Engineer: A tryptophan on a short helix stands out in this site on a putative phage repressor from Nonomuraea. The target sequence is: MTMRVRVEGDSMRPALVPGDWLLVRRGATVHPGDLVVARLPDDPDRLIVKRAQWHGADGWWLESDNQRASGRRDSWDFGPVQDIVGRVVLRYWPLLRRAPGKR

The starting antibody Fv is: VH: QVQLVESGGGVVRPGRSLRLSCAASGFTFSSHSMNWVRQAPGKGLEWVAYINSRGNIIYYRDSVKGRFTISRDDSKNTLYLQMNSLRTEDTAVYYCARRPRFVFDSSGNRKTGSVWGLGTTVTVSS VL: DIVMTQSPLSLSVTPGEPASISCRSSQSLQWTPEHNLLDWYLQKPGHSPQLLIYLGSNRASGVPDRFSGSGSGTEYTLKISRVEAEDVGVYYCMQTLKFPLTFGQGTKLEIK

Predicted starting complex, target first:
């Protein structure tokens, strides 16, 4: 099952920029380096897009690609995350920009 | 300024119950997972229980499963451990702990640290 | 359960001399080449534990550079290049790969 997510904010530059539209495979297996959609731990109705780094006992360590971005929220702030919504499989809009994924 | 303070320990007979509390301050408690870790007199550290930030994922060590219940009340910034059917081998100092967390300093460098309470003593004896 | 085995269990060191503590796990703790899911803690007498090393080799904030962690897979080492009086206490390794979280038995470090 898939879902569509629009990127907001600058935390995933240069791979993703505001206005990018992502296709997300819900419940997909996650590997290190994948882009994922997760629920923000202290506001579960809010979705975030981050890069998965490693998986420990208490979940995935998620990082923003742009650590200098204002307002970034990732595992440096809230620790590992267990509530992964899905894996980003495609940036489908705009079509002519570099594909998301590992750098 | 970040602080965890445990309370509720005491001396009880086997089979009785105690409820431990851990009051958190100086950080956003609701965004962190929490653990209980214990240390029997003269012994090493032993992990007891875990609860995630949402409170919907919980783990216990096998020796306490079914007897102990970890919970949290984010409105009171408090972590709990309900300990039922206590045994002499549960005698220990009980610590609440926040897992290590990284933050950025003003220079952009990552800083790491863990937060542990001072512990509360539970003694189970006849 | 992942079993963590420390050696030695007790260590007596002359001030200024090096110390080395090893920790072996019953299964690999290496997730990536850079991320070994093992932490080192020091519990000073009368105090709660404090983090020294995370992810196998990274020093926690405020930890002197005489402390270093190394290793991969199932074998890990904490080294103190020059032991000082303030280093007295019990050192624990802890794996963070799987629940239940497990500690080594502890290594008591004393000054001769």
């Amino acid at each position: 099952m898939t879902m569509r997510v629009r990127v907001e904010g600058d935390s995933m530059r240069p791979a993703l920029v505001p206005g990018d539209w992502l296709l997300v495979r819900r419940g997909a297996t996650v590997h290190p380096g994948d882009l994922v959609v997760a629920r923000l731990p202290d506001d579960p109705d809010r979705l975030i897009v981050k890069r998965a780094q490693w998986h420990g006992a208490d979940g995935w360590w998620l990082e923003s690609d742009n650590q200098r971005a204002s307002g970034r929220r990732d595992s440096w702030d809230f620790g590992p995350v267990q509530d992964i919504v899905g894996r980003v499989v495609l940036r489908y809009w705009p079509l002519l920009r570099r594909a998301p994924g590992k750098r | 300024q970040v602080q965890l303070v445990e309370s509720g320990g005491g001396v009880v007979r086997p089979g009785r119950s105690l409820r431990l509390s851990c009051a958190a301050s100086g950080f956003t408690f609701s965004s962190h997972s929490m653990n209980w870790v214990r240390q029997a007199p003269g012994k090493g550290l032993e992990w007891v229980a875990y609860i995630n930030s949402r409170g919907n994922i919980i783990y216990y060590r096998d020796s306490v499963k079914g007897r102990f219940t970890i919970s949290r009340d984010d409105s009171k910034n408090t972590l709990y451990l309900q300990m039922n059917s206590l045994r002499t081998e549960d005698t220990a100092v009980y610590y609440c702990a926040r897992r290590p967390r990284f933050v950025f300093d003003s220079s952009g460098n990552r800083k790491t640290g863990s937060v542990w309470g001072l512990g509360t003593t539970v003694t189970v004896s006849s | 359960d992942i079993v963590m085995t420390q050696s030695p269990l007790s260590l007596s060191v002359t001030p200024g001399e090096p110390a080395s503590i090893s920790c072996r796990s019953s299964q690999s703790l290496q997730w990536t080449p850079e991320h070994n899911l093992l932490d080192w803690y020091l519990q000073k007498p009368g105090h709660s534990p404090q983090l020294l090393i995370y992810l196998g080799s990274n020093r926690a904030s405020g930890v002197p550079d005489r402390f270093s962690g190394s290793g991969s897979g199932t074998e890990y080492t904490l080294k103190i290049s020059r032991v000082e009086a303030e280093d007295v206490g019990v050192y624990y390794c802890m794996q963070t790969l799987k629940f239940p979280l497990t500690f080594g038995q502890g290594t008591k470090l004393e000054i001769k």

Analyst: That tryptophan is W76. Binder residues carry VH or VL, target residues have no prefix, and numbering is sequential along each chain. Every structure and outcome here is computed, with nothing measured in an assay.

Engineer: What does VL L97->K do? The leucine shares a backbone hydrogen bond with A57.

Analyst: The variant is predicted to bind more weakly than the start, which remains the current lead. It has no reliable pose, so the cause is unclear.

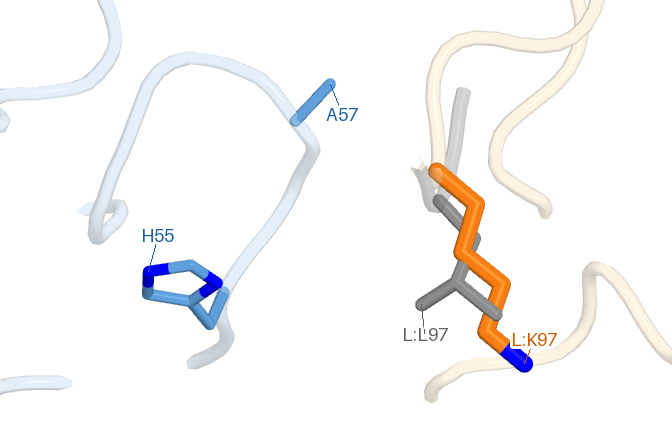
VL L97->K near H55 and A57, with the old side chain gray, the new one orange and target residues blue. Only one of the repeated predictions is pictured each time, with dashes for its possible hydrogen bonds; only those that persist from model to model count as bonds in the text.

Engineer: How about VH F104->D with VH R110->I? Both original residues touch W76, and the phenylalanine also meets Q67 and R72.

Analyst: Computed binding goes down, and the pose is uncertain. Lost packing around W76 could be responsible, but neither mutation can be singled out.

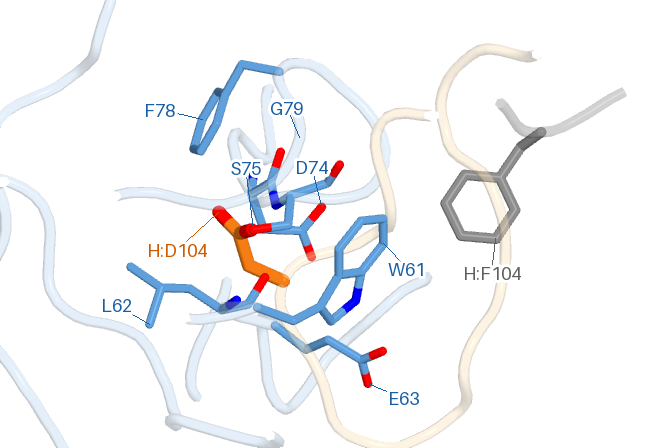
VH F104->D, with the variant laid onto the earlier pose, near W61, E63, D74 and F78.

Engineer: Suppose VH F104->I comes with VL L101->K, where the leucine only grazes A57?

Analyst: That pair comes out ahead in the prediction and becomes the current lead. The isoleucine rests against W76, and the lysine forms a salt bridge with D58. VH V103 gains a backbone hydrogen bond with W76, while VH R101 loses its bond to the D77 backbone. Pairing a charge while keeping nonpolar contact plausibly helps, though the credit can't be divided.

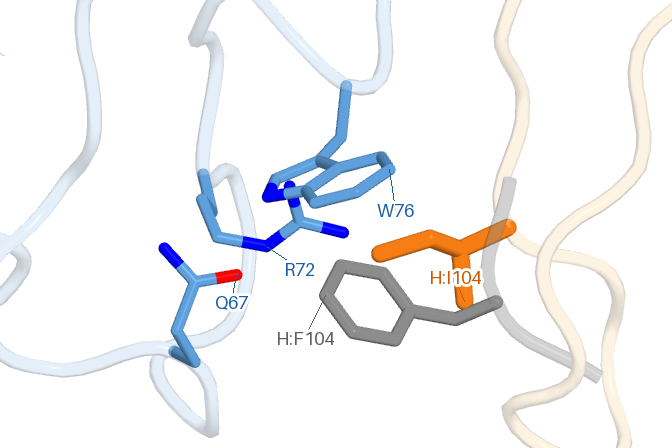
VH F104->I beside Q67, R72 and W76.

Engineer: VH S31 contacts D42, and VL L37 lies against W54. What happens with VH S31->I and VL L37->K?

Analyst: The predicted effect is strongly negative, and no dependable pose emerges. A nonpolar group beside an acid, or a buried charge beside the tryptophan, might each be costly.

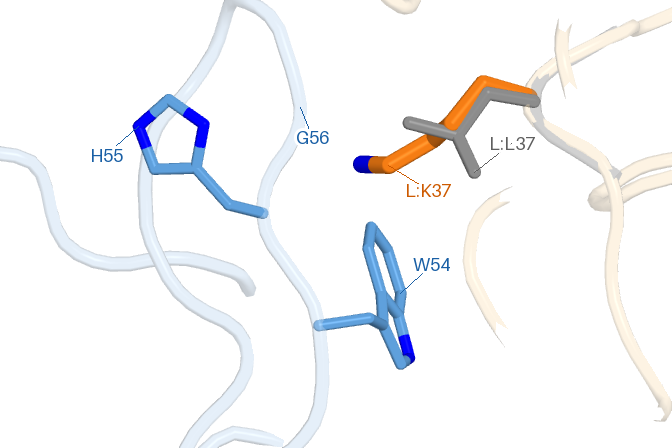
VL L37->K, with the variant laid onto the earlier pose, near W54, H55 and G56.

Engineer: And VH R110->M alone, replacing the arginine against W76?

Analyst: Computed binding drops sharply. The binder can't be placed with confidence, but the result suggests that a long, flexible side chain is insufficient without arginine's charged tip.

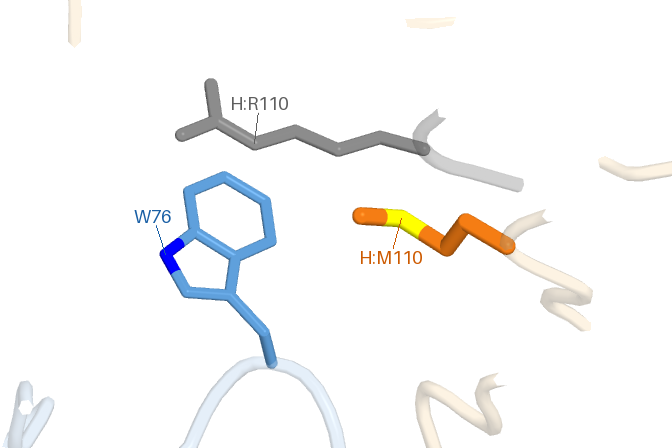
VH R110->M next to W76.

Engineer: What about VH S53->T with VL H35->F? The serine brushes P41, and the histidine sits against W54.

Analyst: Predicted binding is about the same, so neither is kept. The threonine makes no consistent contact, while the phenylalanine reaches both W54 and W76. That extra aromatic contact brings the pair no evident gain.

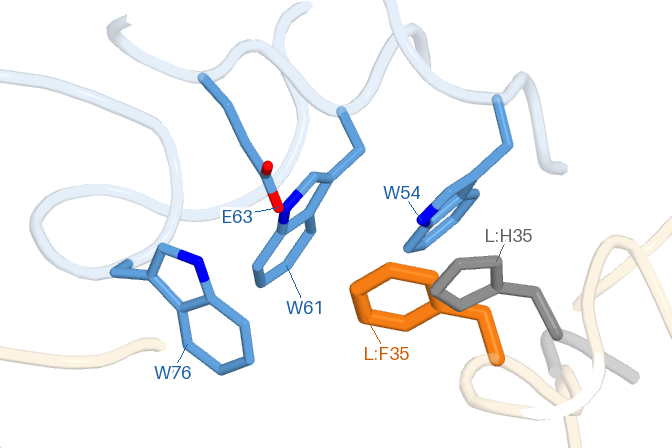
VL H35->F among W54, W61, E63 and W76.

Engineer: VH S30 is just within reach of P41. Does VH S30->N matter?

Analyst: It is predicted to be harmless, and the current lead stays. Asparagine only skims P41 and D42, so the position is probably too peripheral to count for much.

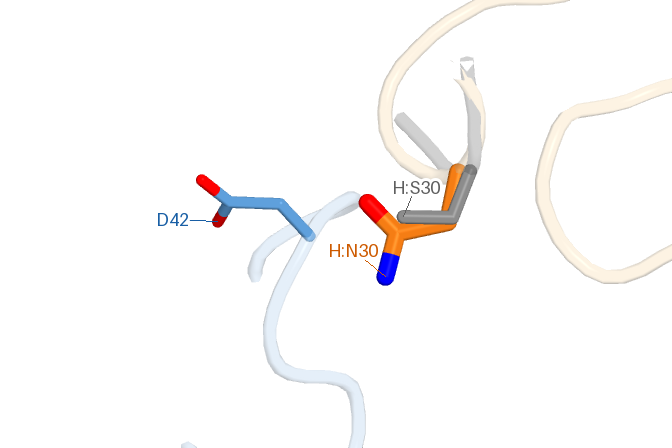
VH S30->N near D42.

Engineer: VH R99 leans on P80 in the current lead. How does VH R99->T fare?

Analyst: The variant is predicted to bind more tightly and takes over as the current lead. Threonine contacts D58, VH R101 meets F78 and hydrogen bonds to its backbone, and VH R54 settles against D83. The backbone bond between VH V103 and W76 is lost. A smaller residue at the base of CDR-H3 may let the loop seat better.

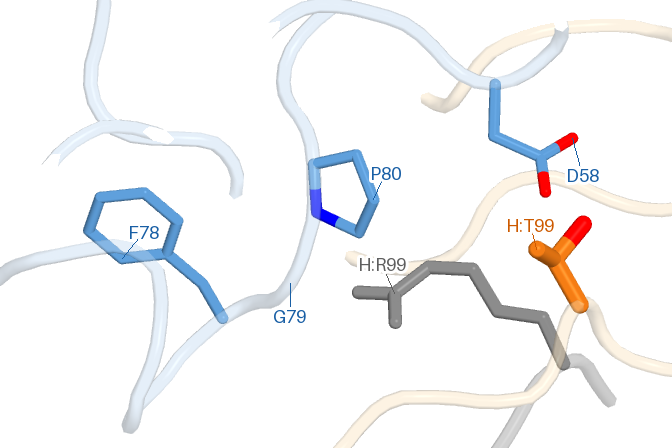
VH R99->T with D58, F78, G79 and P80.

Engineer: VH F102 touches both W61 and W76. What comes of VH F102->Y?

Analyst: Computed binding hardly moves, so phenylalanine stays. Tyrosine keeps the W61 contact and gives up W76, suggesting that touching both isn't essential.

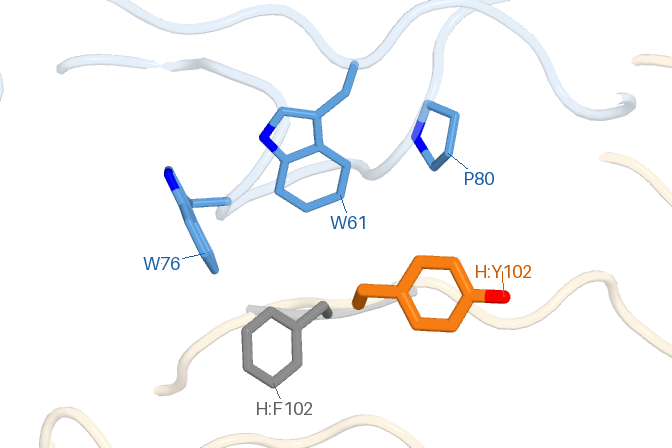
VH F102->Y beside W61, W76 and P80.

Engineer: Consider VH R101->K with VL L97->D. The arginine lies along F78 and G79 and bonds to the F78 backbone, while the leucine has its backbone bond with A57.

Analyst: Together they come out behind in the prediction. The aspartate keeps the A57 bond, but the lysine only brushes W61, F78, G79 and P80. Positive charge alone may not replace arginine's reach and hydrogen bonding, although the new aspartate could also carry a cost.

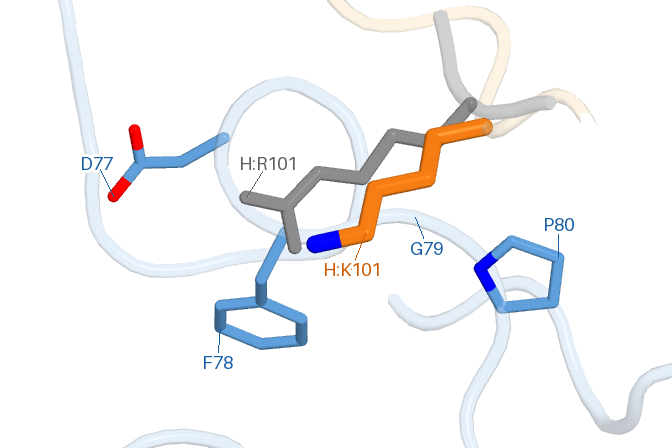
VH R101->K alongside D77, F78, G79 and P80.

Engineer: And VH R54->Y? This arginine touches R39, P44 and D83, forming a salt bridge with D83 but sitting near the like charge of R39.

Analyst: The mutation is predicted to be harmful. Tyrosine hydrogen bonds to the backbones of R39 and L40 and contacts those residues plus P41, P44 and D83. The broader contact apparently fails to repay the lost salt bridge.

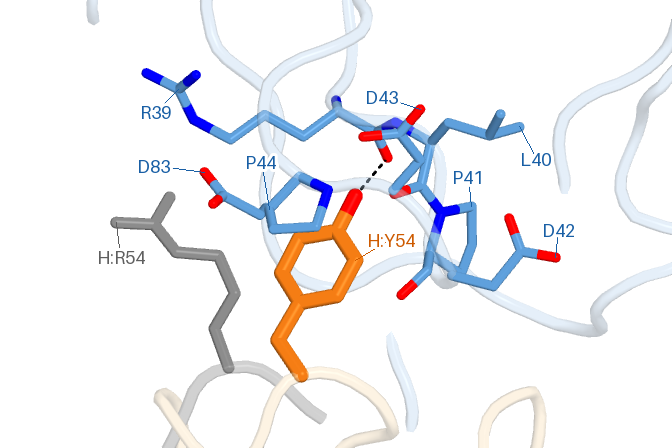
VH R54->Y near R39, L40, P41, P44 and D83.

Engineer: What if VH F102->I replaces the ring that meets W61 and W76?

Analyst: The predicted effect is neutral, leaving the current lead in place. Isoleucine holds on to W76 alone. Taken with the tyrosine variant, this suggests that a bulky, mostly nonpolar residue suffices, aromatic or not.

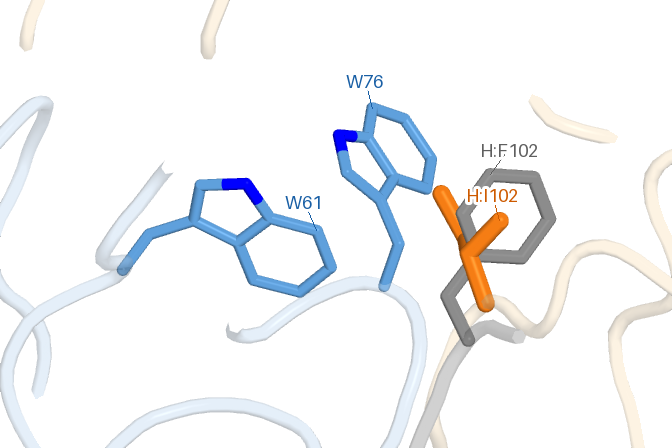
VH F102->I with W61 and W76.

Engineer: VL W31 contacts P32, W54 and H55, and bonds to the H55 backbone. What does VL W31->Q do?

Analyst: Computed binding goes up by a large margin, making this the current lead. Glutamine retains only W54. Elsewhere, VH R110 gains a salt bridge with D77, VH N56 hydrogen bonds to D83, and VL H35 reaches W76, while VH R54 loses its packing with P44 and D83. The bulky tryptophan may keep the other loops from settling, despite its own contacts.

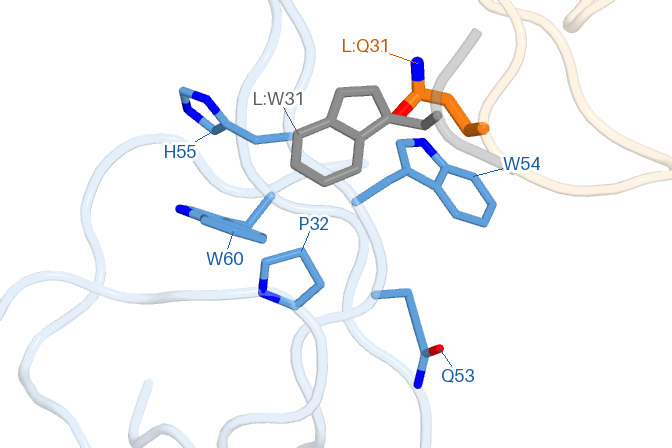
VL W31->Q near P32, W54 and H55.

Engineer: VH R110 now touches W76, bonds to its backbone and pairs with D77, though the positive R72 is close. How about VH R110->I by itself?

Analyst: That variant is predicted to bind far more weakly. Isoleucine still touches W76 but makes neither polar interaction. VH S31 loses P41 and D42, and VL H35 loses W76, while VH I104, VL Q31 and VL L37 pick up contacts. As with methionine, nonpolar bulk seems a poor substitute for the guanidinium group.

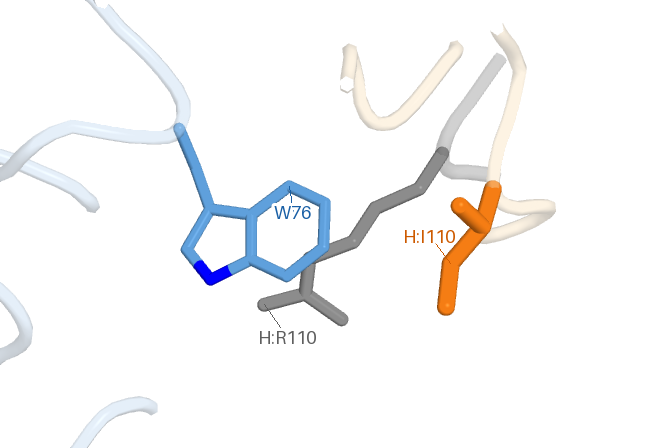
VH R110->I beside W76, with the old binder laid onto the new pose.

Engineer: VH I57 rests on Q82. What is the effect of VH I57->L?

Analyst: It comes out level in the prediction and isn't adopted. Leucine covers Q82 too, as one might expect from a similar side chain. The bond from VH N56 to D83 disappears amid other small shifts, with no apparent net cost.

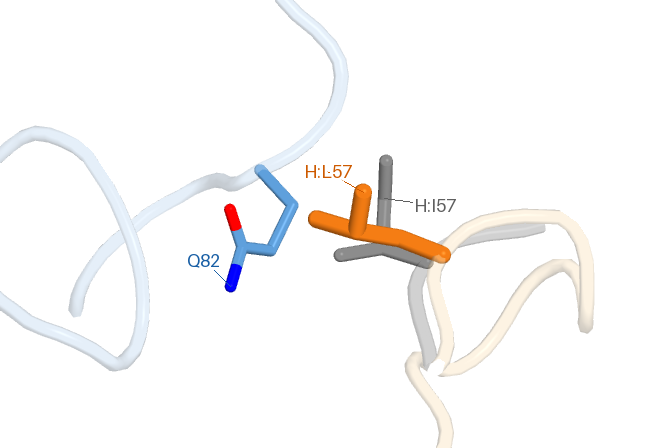
VH I57->L against Q82.

Engineer: What about VH R101->L with VL T96->I? The arginine engages F78 and G79, and the threonine shares a backbone bond with A57.

Analyst: The predicted effect is negative. The A57 bond survives, but the leucine finds no lasting contact, and VH R110 loses its D77 salt bridge. Losing the hold on F78 would fit both VH R101 variants, though neither isolates that position.

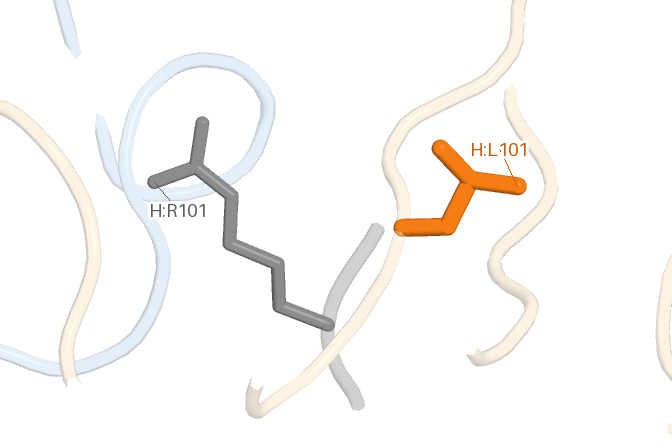
VH R101->L, with the old binder laid onto the new pose and no target residue close enough to draw.

Engineer: And VL L97->I, where the leucine's backbone also bonds to A57?

Analyst: Computed binding is essentially unchanged, so leucine stays. The A57 bond persists, presumably because it doesn't involve the side chain. Some contacts elsewhere lapse, including the salt bridge from VH R110 to D77, so that bridge alone probably doesn't explain the arginine's value.

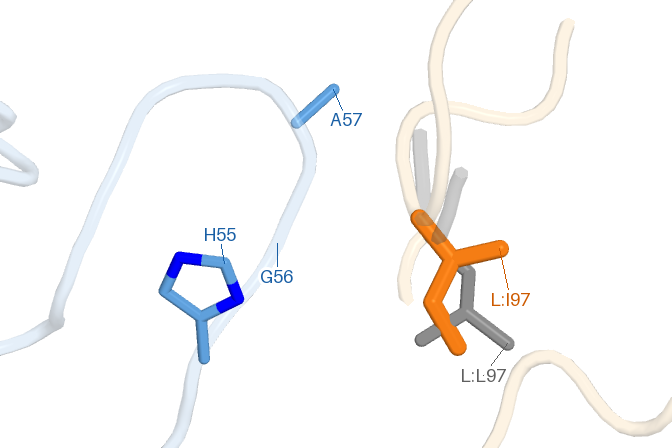
VL L97->I near H55, G56 and A57.

Engineer: Which design is best overall?

Analyst: The one carrying VH R99->T, VH F104->I, VL W31->Q and VL L101->K. It is predicted to bind far more tightly than the start, with a confidently modelled interface. Its sequence is: VH: QVQLVESGGGVVRPGRSLRLSCAASGFTFSSHSMNWVRQAPGKGLEWVAYINSRGNIIYYRDSVKGRFTISRDDSKNTLYLQMNSLRTEDTAVYYCARTPRFVIDSSGNRKTGSVWGLGTTVTVSS VL: DIVMTQSPLSLSVTPGEPASISCRSSQSLQQTPEHNLLDWYLQKPGHSPQLLIYLGSNRASGVPDRFSGSGSGTEYTLKISRVEAEDVGVYYCMQTLKFPKTFGQGTKLEIK

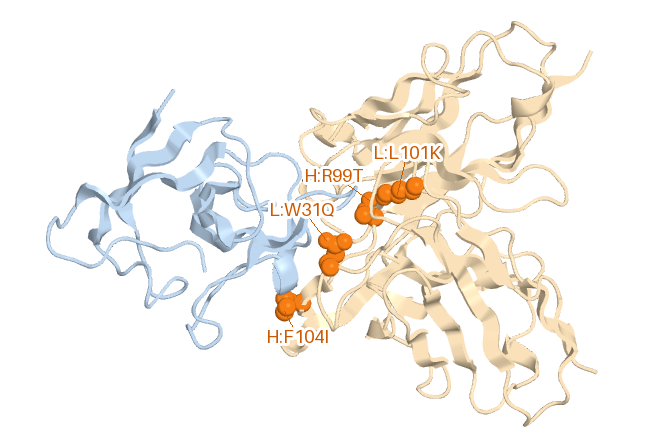
The whole final complex, with the target pale blue, the binder pale orange and side chains that differ from the start as orange spheres.

Engineer: So what does this target want from a binder?

Analyst: The predictions favor nonpolar cover for its tryptophans and positive partners for its aspartates. VH F102 covers W61 and W76, with tyrosine or isoleucine tolerated, while VL H35 and VL L37 help cover W54. Arginine is favored at VH 110 for W76 and D77, at VH 54 for D83 and, less certainly, at VH 101 for the F78 backbone. VL K101, which pairs with D58, is favored together with VH I104. The backbones of VL T96 and VL L97 hold A57, and VH Y50, VH N52 and VH I57 surround Q82.

Smaller polar residues do better at two positions, glutamine at VL 31 and threonine at VH 99. The predictions argue against nonpolar replacements for VH R110, tyrosine at VH 54, lysine at VL 97, and combining isoleucine at VH 31 with lysine at VL 37. They also caution against choosing a large side chain simply because it touches more of the target.